The target is a rhamnogalacturonan lyase domain-containing protein from Bacteroidota.

Target sequence: MGAVFIGEIDGIQFNADENQPVMDQVNLRFTPHVLPVLQGSTVQFPNSDEIRHHVYTSTSSVCQFELGVYEAGIVKEQKCDTPGLITLLCNVHAEMKGFIVVSPTPHFSTTDRNGSFRIEAVPEGTYTLHFEHERLMVDPITVHVIPDQETEVDFGKPRRRKP

Starting minibinder sequence: QRRVEAERLVRYLDGDATDADRAHEEATRRRAREEGRAIVRLALTRDGIAIGVLYLPDDDADDLENFVAILER

Predicted complex (target, then binder):
Amino acid sequence: MGAVFIGEIDGIQFNADENQPVMDQVNLRFTPHVLPVLQGSTVQFPNSDEIRHHVYTSTSSVCQFELGVYEAGIVKEQKCDTPGLITLLCNVHAEMKGFIVVSPTPHFSTTDRNGSFRIEAVPEGTYTLHFEHERLMVDPITVHVIPDQETEVDFGKPRRRKP
Amino acid sequence: QRRVEAERLVRYLDGDATDADRAHEEATRRRAREEGRAIVRLALTRDGIAIGVLYLPDDDADDLENFVAILER
Repeated sequence: MGAVFIGEIDGIQFNADENQPVMDQVNLRFTPHVLPVLQGSTVQFPNSDEIRHHVYTSTSSVCQFELGVYEAGIVKEQKCDTPGLITLLCNVHAEMKGFIVVSPTPHFSTTDRNGSFRIEAVPEGTYTLHFEHERLMVDPITVHVIPDQETEVDFGKPRRRKP
Repeated sequence: QRRVEAERLVRYLDGDATDADRAHEEATRRRAREEGRAIVRLALTRDGIAIGVLYLPDDDADDLENFVAILER
């Protein structure tokens, strides 16, 4: 599972002030596992577990923050203005990982287990298509979005993201 | 970059695939796996929805690594 998004569109900025996407902690897991967000969104970090969690970012994350230890019922918040991948970790439960994919546009989606995705409200045009994944890296690629036509595009051979 | 009518991908994602649509999907998935490449099929519907399928060379990598990590805990 990963996320796809349309890259920055020259001369267009998107307002994220009212966006409050949620990255929860449920049953010792970040929920959802992958959360795409518009850059500048205020991400909400509730804790729906009955235990405390300490959430922080990896050193490779495009934005770095630490939420500290907090109990159920408390909601922490963070913004990130840098497109790319944030890896969330928990000091208390080393196996817990979550991923925030920061998009410069509102045109994003997660991929399902078959790789399928849907991105709404995409005008025809030429864009960069980005794919972020917890273990795989590909460079963005140019796509030509033309009404009523399918395009096949090759990202090339993925590289493995270093732990 | 190959271009075909969007209806092939639309039918596949809507569960209305023809035998040819399924064969094309399977061939694309096989090609990605065998060549070690990440391939995307992308179509814009007339309603402005970009739909697609992303093919990874290791289709189960995420699920397998998550599954193994869960079992080891």

All structures here are predictions, and binding outcomes are computed from them rather than measured.

## Variant 1

Q: If the starting design, the first baseline, acquires G52A, which way does binding move?

A: Sharply downward, the prediction says. Binder Ala52 keeps glycine's backbone hydrogen bond to target Phe117 and adds side-chain contact, but binder Val40 and Leu42 lose touch with that ring. The extra methyl may disturb the packing in this pose.

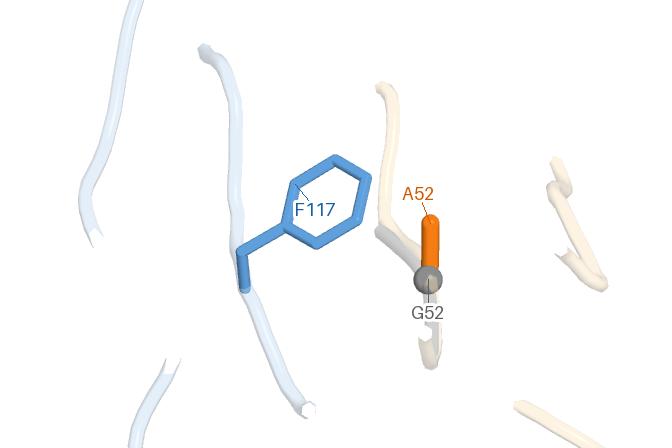
G52A beside target Phe117, with the old side chain gray, the new one orange and target residues blue. Only one of the repeated predictions is pictured each time, with dashes for its possible hydrogen bonds; the text counts only contacts that most of the models share.

## Variant 2

Q: What is the effect of G52A+L56P+D62E on binding?

A: Very unfavourable: predicted binding suffers greatly. The binder cannot be placed reliably, so its new contacts are unknown. Proline replaces a leucine that lay against target Phe131 and Leu136, which may compound the trouble with G52A.

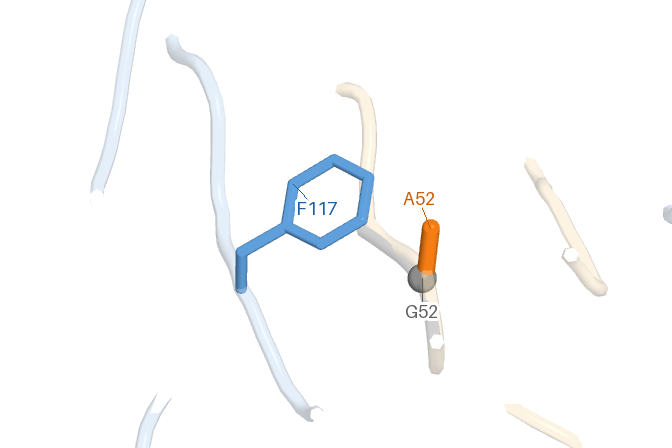
G52A beside target Phe117.

## Variant 3

Q: How does R3Y+L13V+R73K rate as a modification?

A: Neutral, by prediction, so the baseline stays. On the binder's first helix, Tyr3 gains contact with target Asp148, and Val13 rests against target Ser116, which leucine only grazed. Binder position 73 has no stable contact before or after.

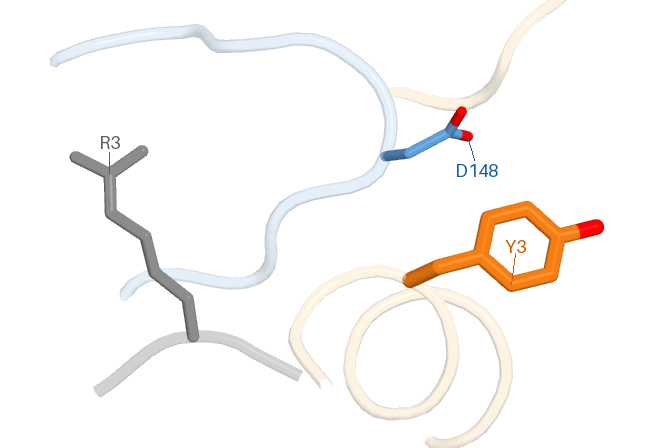
R3Y near target Asp148, with the old binder superimposed on the new pose.

## Variant 4

Q: Does A6T+A43I+G52N strengthen binding?

A: No, predicted binding gets far weaker, and no trustworthy complex emerges. All three mutations enlarge small interface residues: binder Ala6 against target Asp148 and Gln149, Ala43 against Glu150, and Gly52 against Phe117. Crowding is plausible, but no single mutation can be blamed.

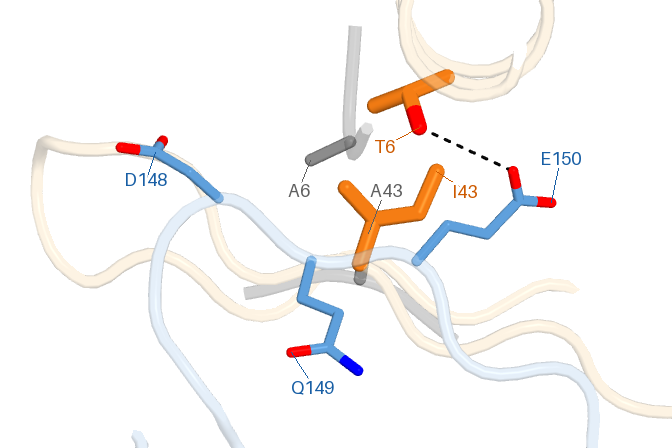
A6T+A43I with target Asp148, Gln149 and Glu150.

## Variant 5

Q: Suppose the baseline acquires R3Y+G48V+L56F. Where does binding go?

A: Downward, in the model. Binder Tyr3 reaches target Ile146 and Thr151, Val48 adds packing to its backbone bonds with target Ala121 and Val122, and Phe56 adds target His133 to leucine's contacts. Meanwhile, binder Arg37 and Pro57 lose packing with target Asp154 and Pro158 respectively, which may outweigh the gains.

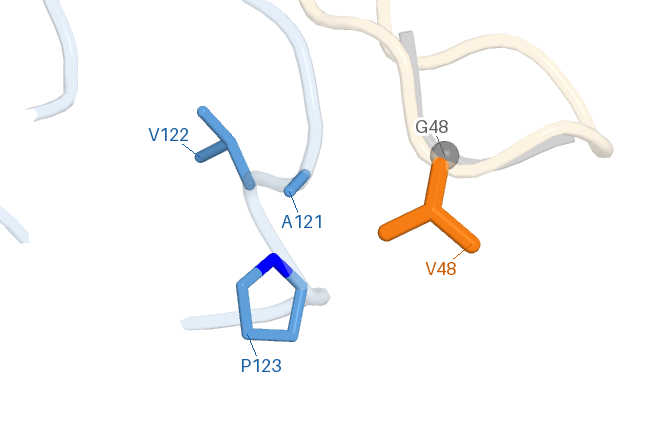
G48V with target Ala121, Val122 and Pro123.

## Variant 6

Q: How would you characterise the effect of I39K+G48M+G52I?

A: Strongly unfavourable for predicted binding. Binder Ile52 touches target Phe117, Ile119 and Leu129 but loses the backbone bond to Phe117. Binder Met48 loses those to target Ala121 and Val122, and Lys39 only brushes target Glu152, where isoleucine was packed. The added bulk may pry the paired strands apart.

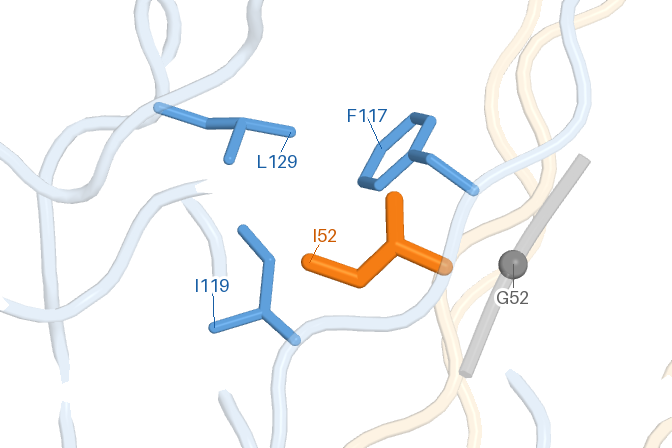
G52I with target Phe117, Ile119 and Leu129.

## Variant 7

Q: How does A38M rate for binding?

A: Neutral, the model suggests, and it is not kept. Binder Met38 retains the backbone bonds to target Phe155 and Gly156 and extends to Phe131, Val138 and Pro158. Losses elsewhere, including binder Leu56 against target Phe131, may cancel the gain.

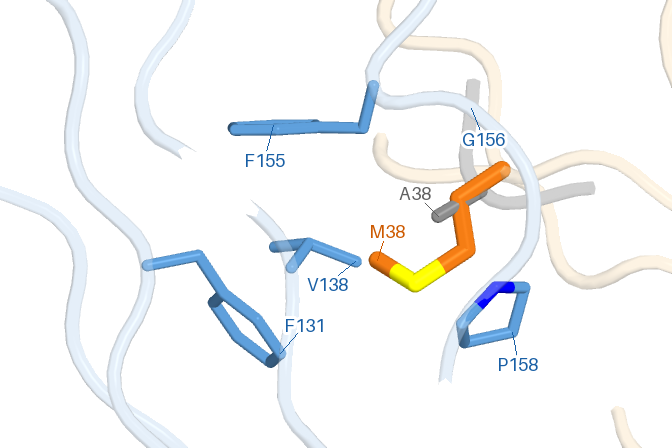
A38M with target Phe131, Val138, Phe155, Gly156 and Pro158.

## Variant 8

Q: Does G52A+D60F+E65D strengthen binding?

A: Yes, predicted binding strengthens, and this becomes the baseline. The binder shifts on the target. Where its Asp60 had no stable contact, Phe60 lies against target Leu136, Pro158 and Arg160, whose nonpolar parts suit an aromatic ring. Binder Asp65 trades glutamate's salt bridges with target Arg135 and Arg160 for contact with Asp112 and Arg113 and a backbone hydrogen bond to His133.

Binder Ala52 meets target Phe117 as in variant 1. Since G52A alone is predicted to hurt, the loop mutations probably offset or accommodate it, though neither is tested separately.

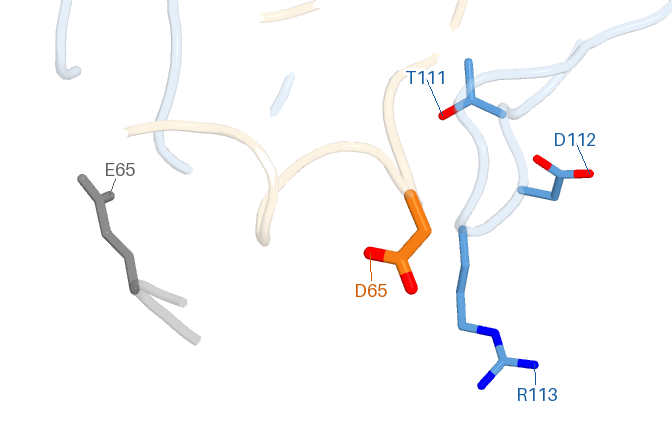
E65D with target Thr111, Asp112 and Arg113, with the old binder superimposed on the new pose.

## Variant 9

Q: If this baseline acquires L13Q+R41D+F60E, which way does binding move?

A: Steeply downward, by prediction, with no reliable placement of the binder. Its Arg41 formed a salt bridge with target Glu150, which aspartate would tend to repel. F60E also puts a charge where the ring covered target Leu136 and Pro158. Either could contribute.

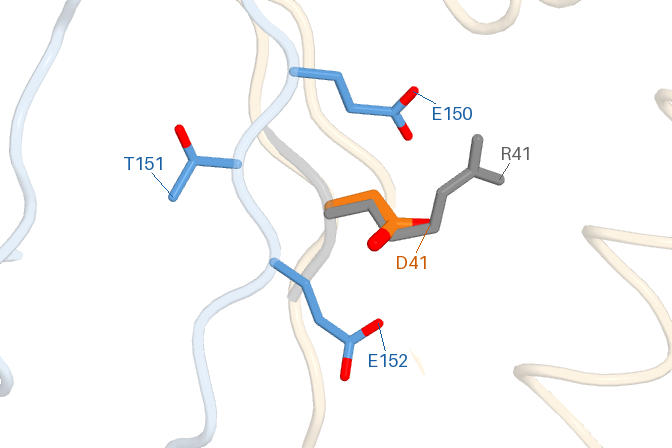
R41D with target Glu150, Thr151 and Glu152.

## Variant 10

Q: What effect does P57E have?

A: A very unfavourable one: modelled binding falls a long way. Binder Pro57 rested against target Pro158, whereas glutamate finds no lasting partner. The binder moves, its Phe60 leaves target Leu136, and its Asp59 loses a backbone bond to target Arg160. Proline's rigidity probably holds this loop in place.

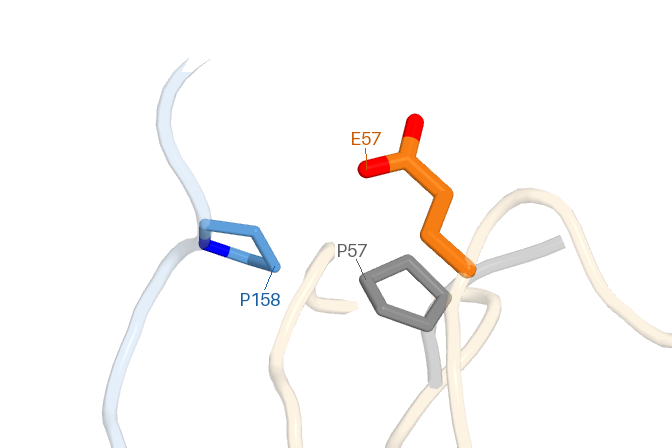
P57E beside target Pro158.

## Variant 11

Q: How would you rate L44I+A52R+A69M?

A: Very harmful, as computed. Binder Ile44 keeps contact with target Val145 but loses Glu124, Ile146, Pro147 and the backbone bond to Gln149. Binder Arg52 still pairs with target Phe117, though it brings a large charged group near the ring. Binder position 69, on a third strand that engages the target in this baseline, adds target Leu129 as methionine. The individual effects cannot be separated.

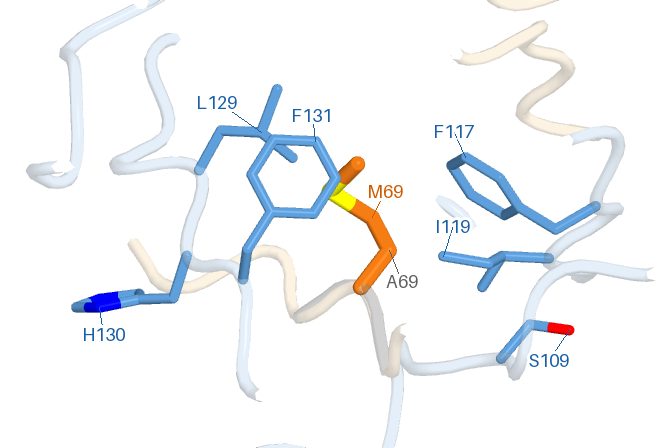
A69M with target Ser109, Phe117, Ile119, Leu129, His130 and Phe131.

## Variant 12

Q: Does I49T strengthen binding?

A: Yes, it strengthens predicted binding and joins the baseline. Binder Ile49 touched target Arg118, and threonine keeps that contact while adding Glu120. A smaller, polar side chain probably suits these charged neighbours better, although no new hydrogen bond is seen.

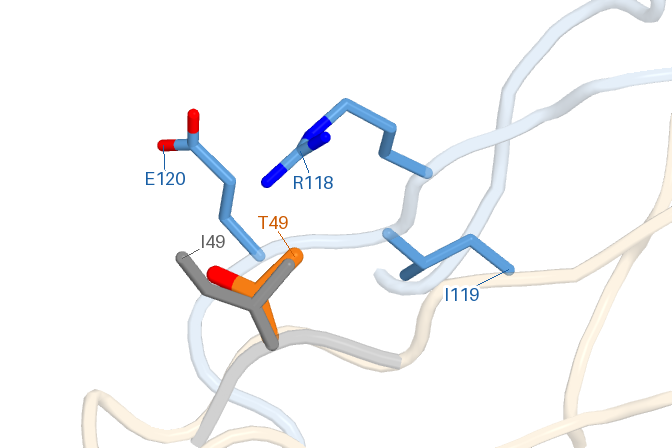
I49T with target Arg118, Ile119 and Glu120.

## Variant 13

Q: Where would D63F+F67L+V68N take binding?

A: Downward, the model predicts. Binder Phe63 stays near target His133 and Leu136 but forfeits aspartate's salt bridges with Arg135 and Arg160. Binder Leu67 loses phenylalanine's backbone bonds to target Thr111 and its packing with Phe131, His133 and Leu136. Binder Asn68 meets target His33 instead of Pro36, Val101 and Glu132, so this part of the third strand appears to peel away.

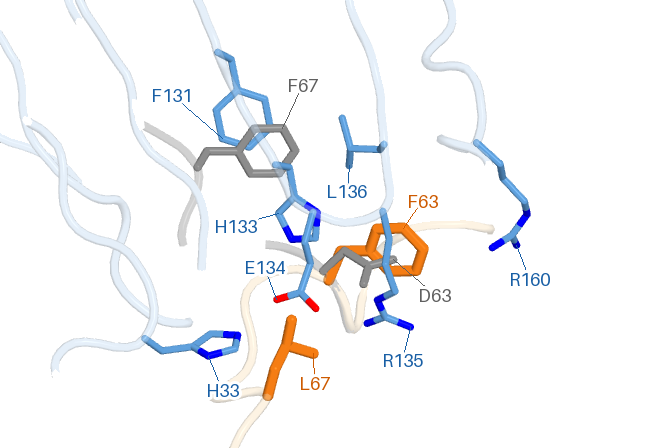
D63F+F67L with target residues including His33, Phe131, His133, Arg135, Leu136 and Arg160.

## Variant 14

Q: How would you characterise A69I?

A: Neutral: predicted binding is about the same, and alanine stays. Binder Ile69 keeps the backbone bond to target Ser109 and the contacts with Phe117 and Phe131, adding Thr111 and Leu129. There seems to be room for it, but the contacts do not explain why filling that room brings no gain.

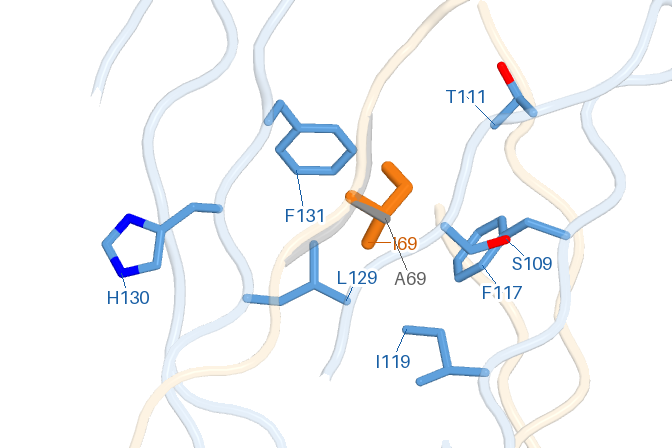
A69I with target residues including Ser109, Thr111, Phe117, Leu129 and Phe131.

## Variant 15

Q: How does I39N rate as a modification?

A: Harmful, according to the prediction. Binder Asn39 keeps isoleucine's contact with target Glu152 and adds hydrogen bonds to Glu152 and Asp154. However, binder Arg37 loses its packing with target Asp154 and Gly156. The new bonds, which compete with water, may not repay that loss.

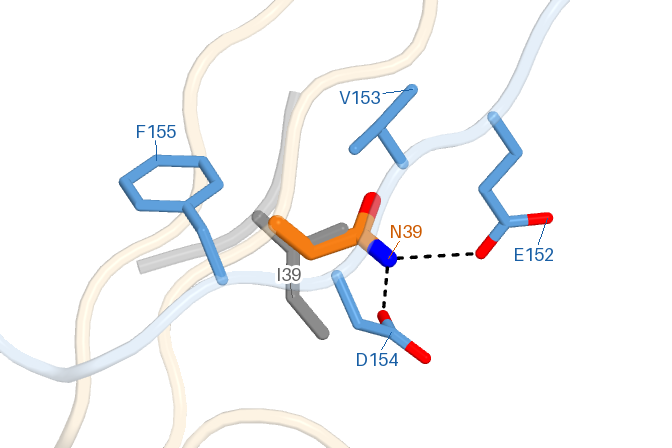
I39N with target Glu152, Val153, Asp154 and Phe155.

## Variant 16

Q: Does D19P+A38M+N66G strengthen binding?

A: No, binding is expected to get much weaker. Binder Gly66 loses asparagine's contact with target Val34 and its backbone bonds to Thr111, and neighbouring binder Leu64 and Asp65 lose hydrogen bonds too. Binder Pro19 has no stable target contact but could strain its helix. Binder Met38 again reaches target Phe131 and Val138. It is neutral alone on the earlier baseline, so the other two mutations are likelier causes.

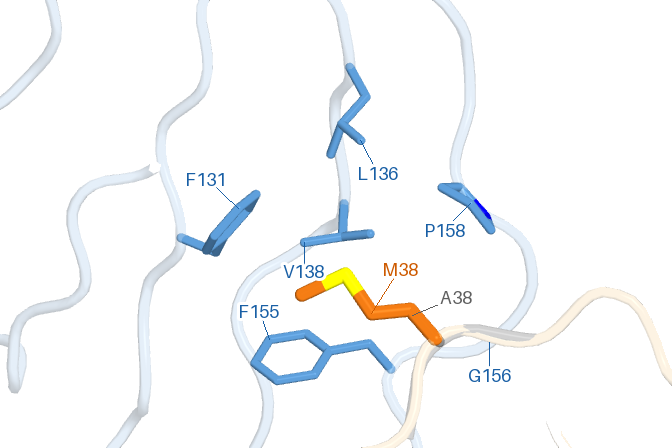
A38M with target Phe131, Leu136, Val138, Phe155, Gly156 and Pro158.

## What the predictions favour

The best design is variant 12, which carries I49T+G52A+D60F+E65D and is predicted to bind far better than the start.

Final sequence: QRRVEAERLVRYLDGDATDADRAHEEATRRRAREEGRAIVRLALTRDGTAIAVLYLPDDFADDLDNFVAILER

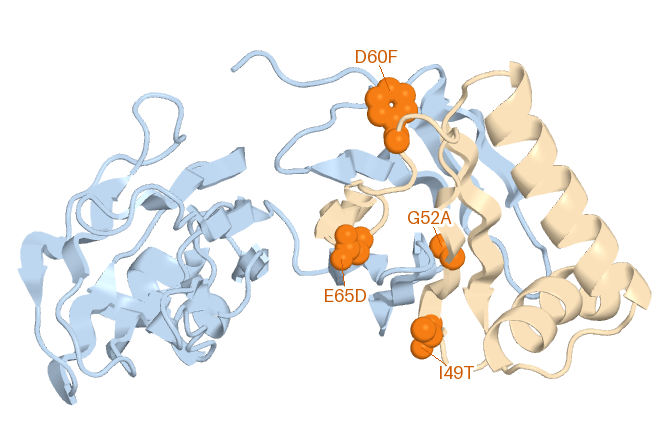
The final complex, with the target pale blue, the binder pale orange and side chains that differ from the start as orange spheres.

The predictions favour a binder that pairs its strands with the target's backbone. Binder residues 38 to 42 run along target Thr151 to Gly156, residues 48 to 54 along Gly115 to Val122, and residues 66 to 72 between His107 to Thr111 and Thr128 to Glu132. Nonpolar binder side chains at Val40, Leu54, Phe67 and Ala69 gather around target Phe131, while binder Leu44, Val68 and Leu71 cover further hydrophobic patches.

In the binder's loop, the favoured combination is a rigid Pro57, an aromatic Phe60, an acidic Asp63 facing target Arg135 and Arg160, and a short Asp65. Elsewhere on the binder, basic Arg31, Arg37 and Arg41 complement the target's acidic Glu152, Asp154 and Glu150. Polarity is a local choice: threonine is preferred to isoleucine at binder position 49, but isoleucine to asparagine at 39.

Extra nonpolar bulk at binder positions 38 or 69 brings no predicted gain. The predictions argue against P57E, and against Ala52 without the accompanying loop mutations. On the less direct evidence of combined mutations, they also favour keeping Gly48, avoiding anything larger than alanine at 52, and leaving the charge at 41 and residues 66 to 68 intact.